Shaping a minibinder against a rubrerythrin family protein

A histidine projects from a helix of our target, a rubrerythrin family protein from Bacillota, offering a ring that can both hydrogen-bond and pack against nonpolar side chains. We begin with a helical minibinder of 92 residues that covers it. The structures and binding effects described here may be plausible, but all are computed and none is measured.

Target sequence: MYYNNKYLNGEAGKSIGCGTLQSDIHLLNDFQNVTKNEIQSYSFYQKLSELTMNNKFKRILLNIQKDEVKHIHWANMILVKLGENKPNVPMEEIPKDFETGIKKAIHDKLETILYYRAIANRATNLNIFIYFMHMAHEEHRHKSCLEYMLYELKTNI

Starting binder: MSVEDFDEFFDVDFEEMLADVDSTDDLKAVFSEQWDKVDEKDDAIKERIAEHGVDEETAIAVEERLEAQIQEMFDAFQRRNDKVYDAKMERQ

Predicted complex (target, then binder):
Amino acid sequence: MYYNNKYLNGEAGKSIGCGTLQSDIHLLNDFQNVTKNEIQSYSFYQKLSELTMNNKFKRILLNIQKDEVKHIHWANMILVKLGENKPNVPMEEIPKDFETGIKKAIHDKLETILYYRAIANRATNLNIFIYFMHMAHEEHRHKSCLEYMLYELKTNI
Amino acid sequence: MSVEDFDEFFDVDFEEMLADVDSTDDLKAVFSEQWDKVDEKDDAIKERIAEHGVDEETAIAVEERLEAQIQEMFDAFQRRNDKVYDAKMERQ
């Protein structure tokens, strides 16, 4: 069961004070990398969903993309609170075909899970810690969904 | 076996659990403890599903219920942290 995070409406802005967020200024490069990666991920899942005629696969990929929108919002909110601009995001290469794209996606999710957990472990602000634990959990669920899709592709289901 | 046969795994009230937690350090410690219990709970659910031959539809529903609890856990901890933070700022 999945729903909008209430903290996206400015209540999250009240819970992330400038003083407490400044204690994590050592993570600024990481926050910029997360924002860049999540924007690229959004574009990647859009393109990947267009490479399949299987409506079940397309729905799964678009649901993953929905979580990426939430992650982009959280990451951008952090940057705005730190007085930073959104990073420039270079175009990512389109997947060659659907199966290659799914395999790449699985690999990227594994790297992202580990990265977000590392950020969480270095955070001193509790909301930052919780946000990255939450994002890492969602990335793990995404990886499981992608692995399911790869299994079905290989068994022609 | 039905989804309700797994009710014991979902008998958690995060609002009640966190009501007396008044510091960020304590919240982080409680969060870490609860996250470990989520992992144990997930394992126990999978073991019960395998042991009793629970059908696929029921297994999916139980896993979705666990995910909903995880989402509520994240929300409850953030809400409590907001209250702890706001109380600290009012004293300044």
């Amino acid at each position: 069961m999945y729903y909008n995070n209430k903290y996206l409406n400015g209540e999250a802005g009240k819970s992330i004070g400038c003083g407490t967020l400044q204690s994590d200024i050592h993570l600024l490069n990481d926050f910029q990398n997360v924002t860049k990666n999540e924007i690229q991920s959004y574009s990647f899942y859009q393109k990947l969903s267009e490479l399949t005629m299987n409506n079940k696969f397309k729905r799964i990929l678009l649901n993953i993309q929905k979580d990426e929108v939430k992650h982009i919002h959280w990451a951008n909110m952090i940057l705005v609170k730190l007085g930073e601009n959104k990073p420039n995001v270079p175009m990512e290469e389109i997947p060659k075909d659907f199966e290659t794209g799914i395999k790449k996606a699985i690999h990227d999710k594994l790297e992202t899970i580990l990265y977000y957990r590392a950020i969480a472990n270095r955070a001193t602000n509790l909301n930052i810690f919780i946000y990255f634990m939450h994002m890492a959990h969602e990335e793990h669920r995404h990886k499981s969904c992608l692995e399911y899709m790869l299994y079905e592709l290989k068994t022609n289901i | 076996m039905s989804v309700e046969d797994f009710d014991e795994f979902f008998d958690v009230d995060f609002e009640e659990m966190l009501a007396d937690v008044d510091s960020t350090d304590d919240l982080k410690a409680v969060f870490s403890e609860q996250w470990d219990k989520v992992d144990e709970k997930d394992d126990a659910i999978k073991e019960r599903i395998a042991e009793h031959g629970v059908d696929e539809e029921t297994a999916i529903a139980v896993e979705e219920r666990l995910e909903a609890q995880i989402q509520e856990m994240f929300d409850a901890f953030q809400r409590r942290n907001d209250k702890v933070y706001d109380a600290k700022m009012e004293r300044q």

That histidine is H137, met by binder W35 from helix 3 and E67, I70 and F74 from helix 4. Nearby, target L126, F129, I130 and M133 form a nonpolar strip. Each step makes replacements in the binder, always working from the running best.

Step 1, E56D/E67K, is strongly disfavored by the calculation. Binder E67 hydrogen-bonds to target H137 and forms a salt bridge with R141, whereas lysine loses both bonds and sets a positive charge beside that arginine. Binder D56 only grazes target K56, and the binder shifts. Repulsion is a plausible cause, though neither replacement is tested alone.

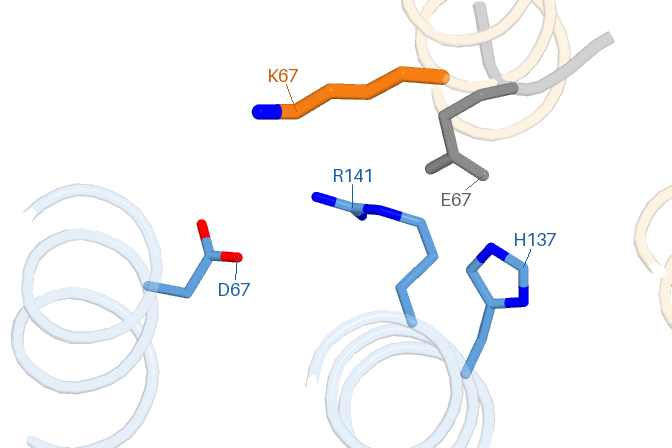
Binder E67K, with the old side chain gray, the new one orange, and target D67, H137 and R141 blue. These views use one predicted model apiece and draw its polar contacts as dashes; the text follows the consensus of the predictions, so the two can differ.

Step 2, F31Y/Q71M/Q78A, gives a much poorer predicted binder. Beforehand, binder F31 rests on target F129 and M133, Q71 hydrogen-bonds to target H134, and Q78 lies against target I130 and Y131. The variant cannot be placed reliably, so contacts cannot tell us which change is responsible.

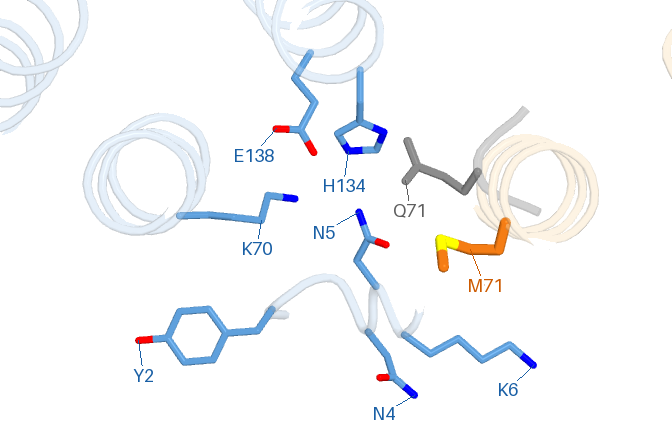
Binder Q71M with target residues including K70, H134 and E138.

In step 3, K28R/E63M/Q71N is predicted to bind more tightly. Arginine keeps the lysine's contact with target L126 and F129 and adds a hydrogen bond to the backbone of A123, probably helped by its longer reach. Binder N71 preserves the bond to target H134, while position 63 has no stable partner before or after. The credit cannot be divided, and all three enter the running best.

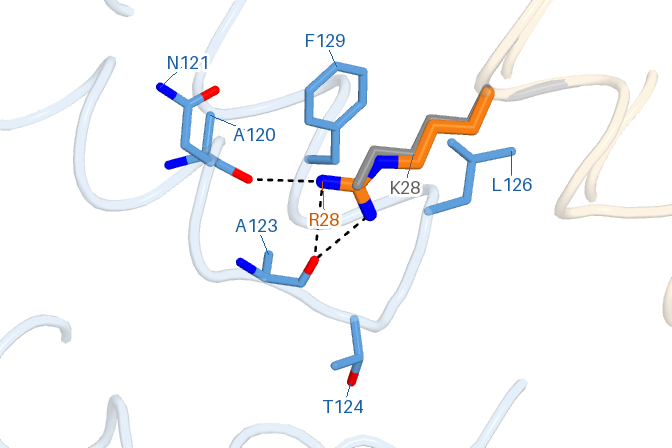
Binder K28R with target A123, L126 and F129.

Step 4, I60D/E67K, is expected to be a weaker binder. Binder position 60 has no lasting contact in either form. K67 now finds a salt bridge with target D67, but this apparently does not repay the loss of glutamate's bonds to target H137 and R141.

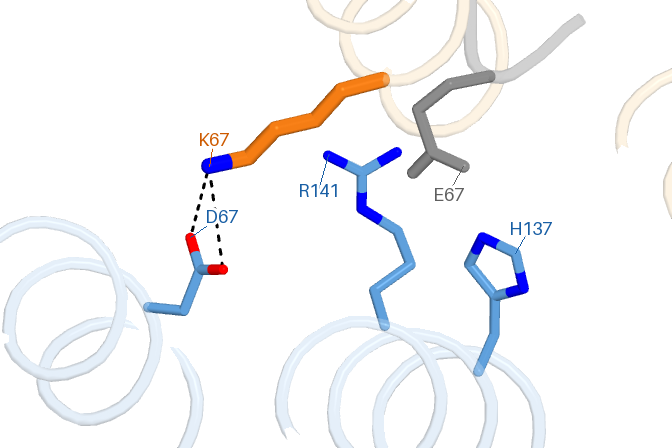
Binder E67K with target D67, H137 and R141.

With W35V/E67K, step 5 is predicted to bind far more weakly. It removes both the tryptophan ring lying on target M133 and H137 and the acid paired with target R141. No dependable arrangement emerges, so the two effects cannot be separated.

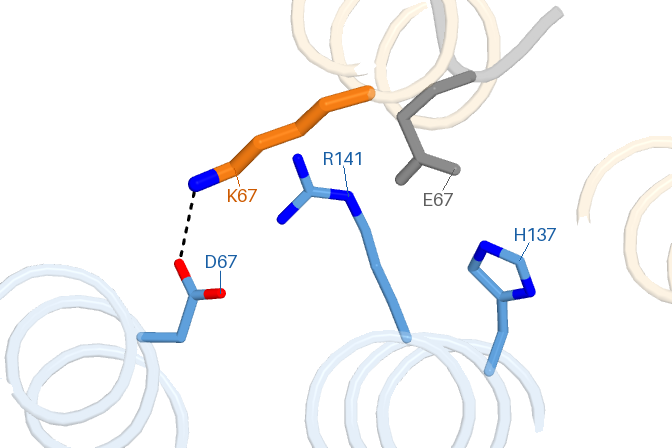
Target D67, H137 and R141 around binder E67K.

Step 6 makes F74Y/Y85S, which the calculation strongly disfavors. Binder F74 lies against target M133, H134 and H137, but tyrosine meets only I130, perhaps because its hydroxyl is hard to accommodate. Serine gives up the contact of Y85 with target C18 and G19, and binder D82 loses its bond to target N127.

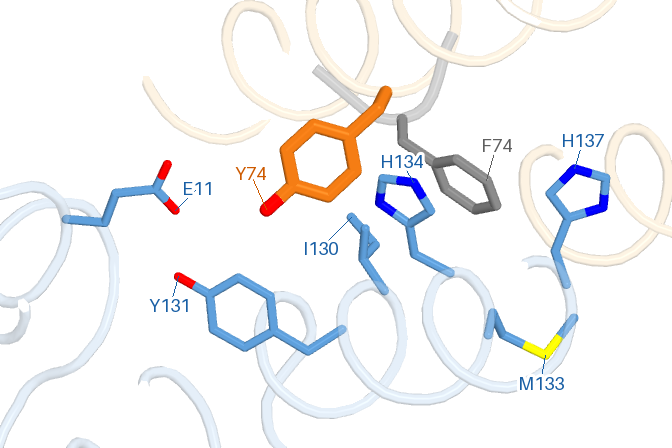
Binder F74Y with target I130, M133, H134 and H137.

Step 7, F31Y/K46M, is expected to be a stronger binder. Y31 covers the same target residues as phenylalanine: F129, I130 and M133. Where binder K46 has no stable partner, methionine lies against target S144 and Y148, a suitable use for a flexible nonpolar chain.

The binder also shifts, so the gain may be more than local. Its W35 gains contacts with target R117 and A136, its M63 now meets target R141, C145 and Y148, and its E67 lets go of target H137. Both replacements join the running best.

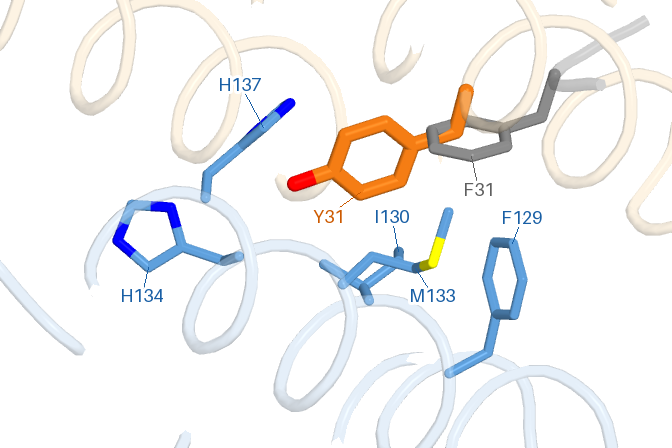
Binder F31Y with target F129, I130 and M133.

In step 8, F74W/D82E is a far poorer predicted binder. The new tryptophan has the same target neighbors as phenylalanine (W74, I130, Y131 and H134), and E82 retains the salt bridge to target K6. These contacts do not explain the loss, although binder W35 slips off target M133, suggesting that added bulk disturbs the fit.

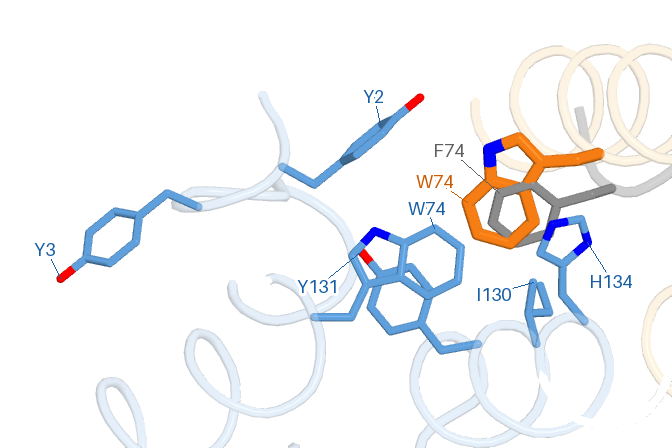
Binder F74W with the target's W74, I130, Y131 and H134.

Step 9, R28K/N81D, is predicted to bind much more weakly. Lysine touches target L126 and F129 but lacks arginine's bond to the A123 backbone. Aspartate loses the bond from binder N81 to target N127, possibly because it cannot donate a hydrogen as an amide can.

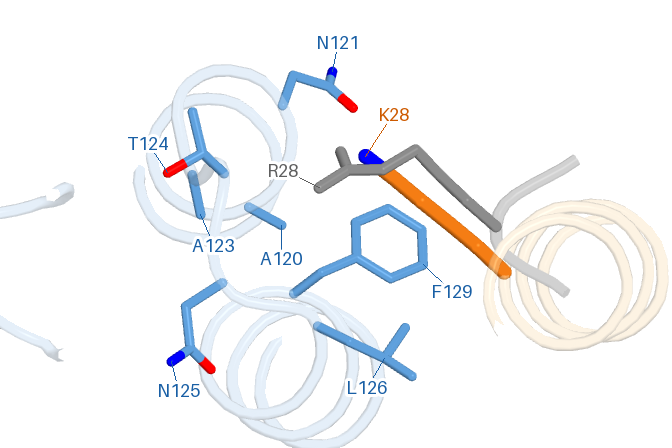
Binder R28K with target A123, L126 and F129.

The R28S/M63A pair of step 10 is heavily disfavored by the calculation. Serine misses target A123 and only brushes L126 and F129, while alanine gives up methionine's contacts with target R141, C145 and Y148. The binder moves, and both side chains seem too short for their sites.

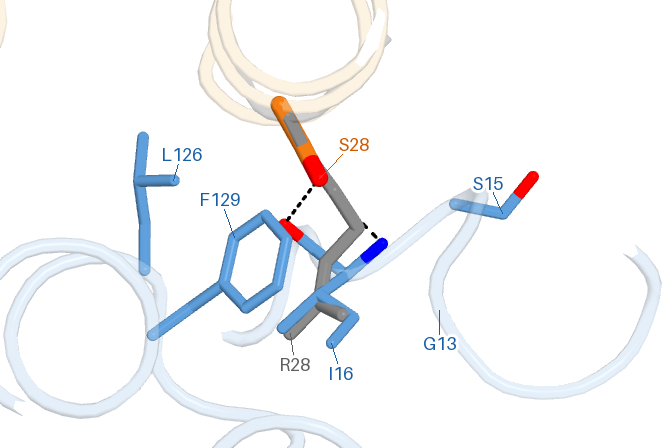
Binder R28S near target S15, L126 and F129, with the old binder overlaid on the new pose.

Step 11, Y31D/N71Y/D82Y, is expected to be a much weaker binder. Position 31 leaves the nonpolar strip to hydrogen-bond with target S144, position 71 trades target H134 for H140, and position 82 loses target K6 and Y7. A charged aspartate is probably ill suited to the strip, though any of the three could drive the displacement.

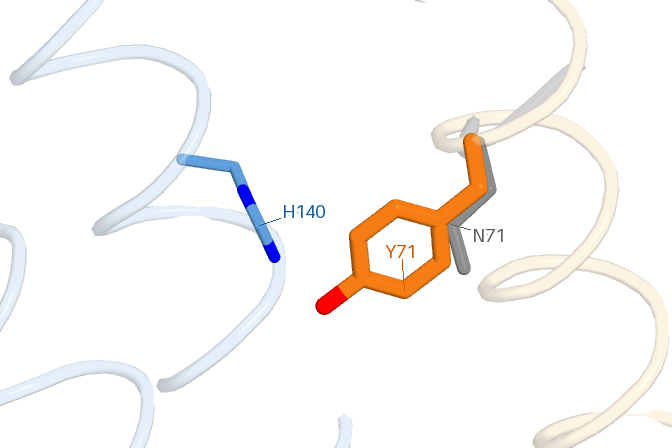
Binder N71Y near target H140, with the old binder overlaid on the new pose.

Step 12, L27M/D42G, is predicted to bind about as tightly as the running best, which stays unchanged. Methionine touches target L126 as leucine does. Glycine forfeits aspartate's salt bridge to target R141 and bond to S144, but its backbone bonds to R141, and binder D39 gains a bond to target H140. These exchanges may roughly cancel.

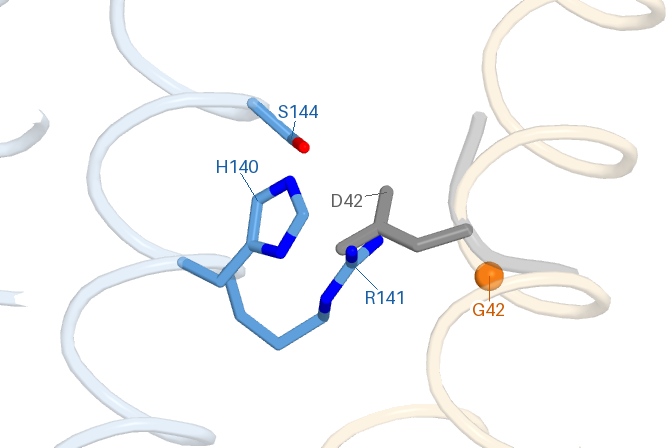
Binder D42G with target H140, R141 and S144.

In step 13, Y31L/F74M makes a poorer predicted binder. Leucine keeps target F129 and I130 but loses M133. Methionine keeps target I130 and H134 and picks up Y7, but loses W74 and Y131. The binder shifts, suggesting that broad rings seat it better than these aliphatic chains.

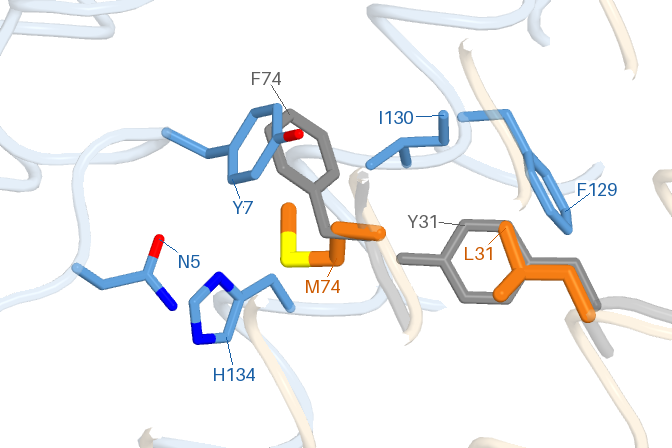
Binder Y31L/F74M near target Y7, F129, I130 and H134, with the old binder overlaid on the new pose.

Step 14 brings D43T/F74M and is predicted to bind far more weakly. Threonine loses aspartate's hydrogen bond to target H140, and M74 meets only target Y7 and H134 as the binder shifts. F74M has now accompanied two losses, which casts suspicion on it without isolating it.

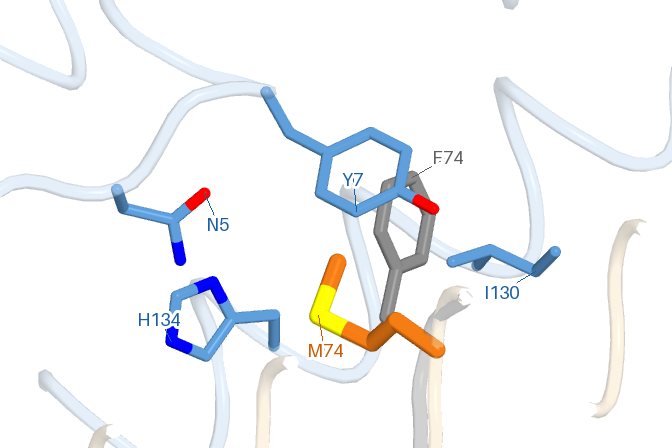
Binder F74M near target N5, Y7, I130 and H134, with the old binder overlaid on the new pose.

Step 15, R28W/D36Y, is strongly disfavored by the calculation. Tryptophan still touches target F129 but makes no bond to A123, and tyrosine finds nothing to replace the salt bridge from binder D36 to target R117. The binder moves, and larger rings appear to be no substitute for these polar pairings.

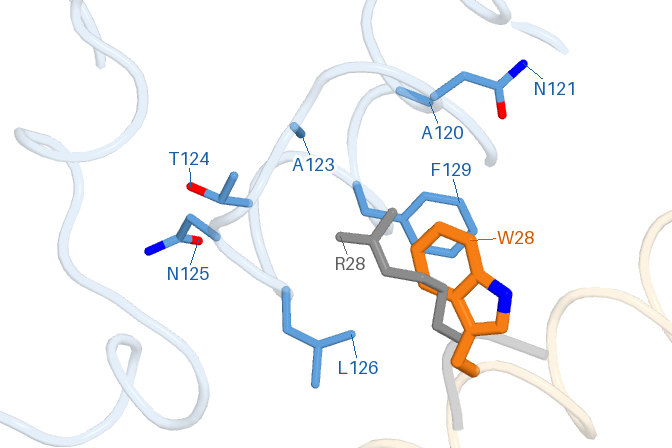
Binder R28W with target A123, L126 and F129.

Step 16, T24S/W35V, yields a better predicted binder. Serine loosens the contact with target L126. Valine stays on target M133 and H137 but gives up tryptophan's hydrogen bonds and its contacts with I113, R117 and A136. Elsewhere, binder A50 gains target Y151 and N81 gains target I130, while N71 loses its bond to target H134.

The local losses do not explain the gain, though a smaller residue may let the helices settle. W35V also appears in step 5, so that result may reflect E67K or the earlier background. T24S and W35V both pass into the running best.

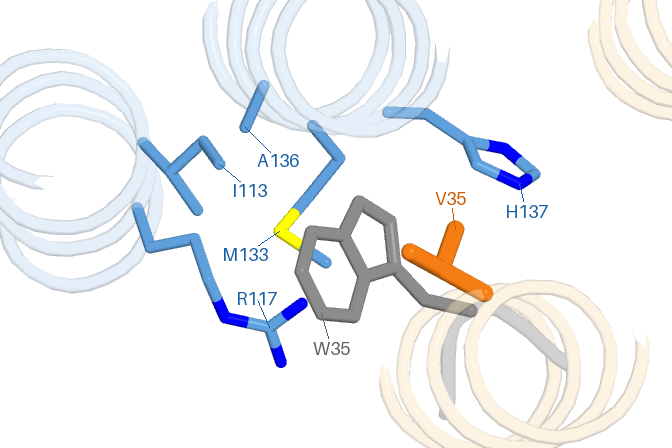
Binder W35V with target I113, R117, M133, A136 and H137.

Step 17, D43N/E56L/D82M, is neither favored nor disfavored to any clear degree by the calculation, and is not kept. N43 preserves the bond to target H140, L56 extends from target K56 to F57 and Y148, and M82 still touches target Y7. Charge seems dispensable at these positions, unless opposing effects cancel.

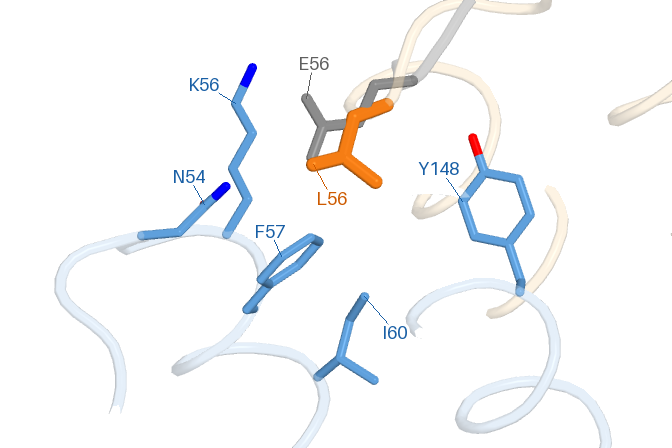
Binder E56L with target K56, F57 and Y148.

With R28Y/D39H, step 18 is expected to be a far weaker binder. The binder sits in a different arrangement, with position 28 leaving target A123, L126 and F129 for Y148 and Y151. Histidine touches target R141 in place of aspartate's bond to H137. The lost hydrogen bonds may be what holds the helix in register.

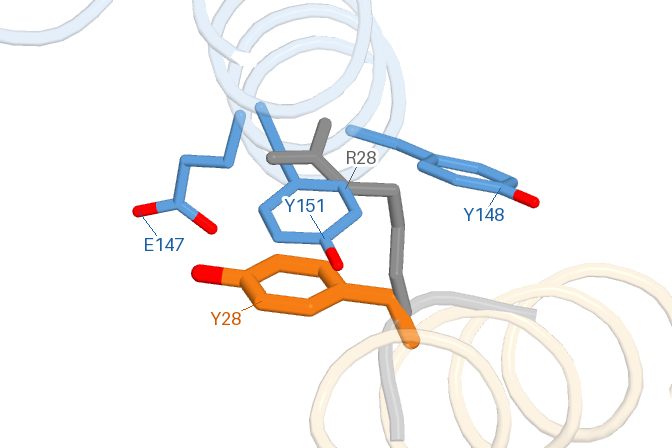
Binder R28Y near target E147, Y148 and Y151, with the old binder overlaid on the new pose.

The overall best comes from step 16. It carries T24S/K28R/F31Y/W35V/K46M/E63M/Q71N and is predicted to bind far more tightly than the start, with a confidently modelled interface.

Final binder: MSVEDFDEFFDVDFEEMLADVDSSDDLRAVYSEQVDKVDEKDDAIMERIAEHGVDEETAIAVMERLEAQINEMFDAFQRRNDKVYDAKMERQ

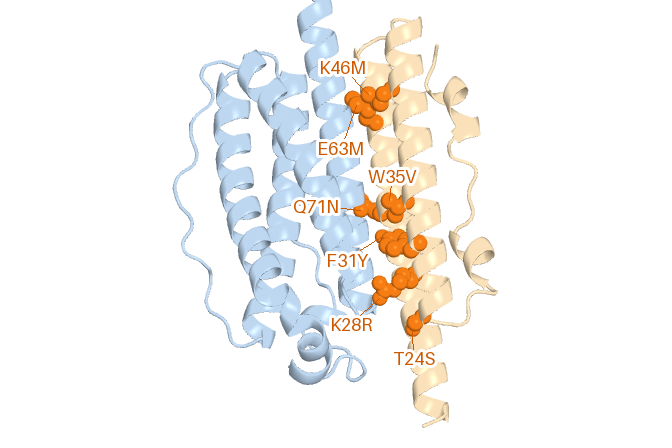
The final complex, with the target pale blue, the binder pale orange and side chains that differ from the start as orange spheres.

What does this target want? Because the replacements come in groups, the answer is an inference. The predictions favor arginine at binder position 28, reaching the backbone of target A123, an aromatic ring at 31 over target F129, I130 and M133, and phenylalanine at 74 among target W74, I130, Y131 and H134. They favor methionines at 46 and 63 around target Y148 and, in that setting, a compact valine at 35 beside target H137. Around this nonpolar core, the best design pairs binder D36 with target R117, D39 with target H137, and N81 with target N127.

Binder positions 27, 42, 43, 56 and 82 appear more tolerant. The predictions disfavor designs that replace R28 or F74, remove the ring at 31, cut M63 down to alanine, or break the polar pairs at 36, 39 and 81, as well as those that put lysine at 67 near target R141.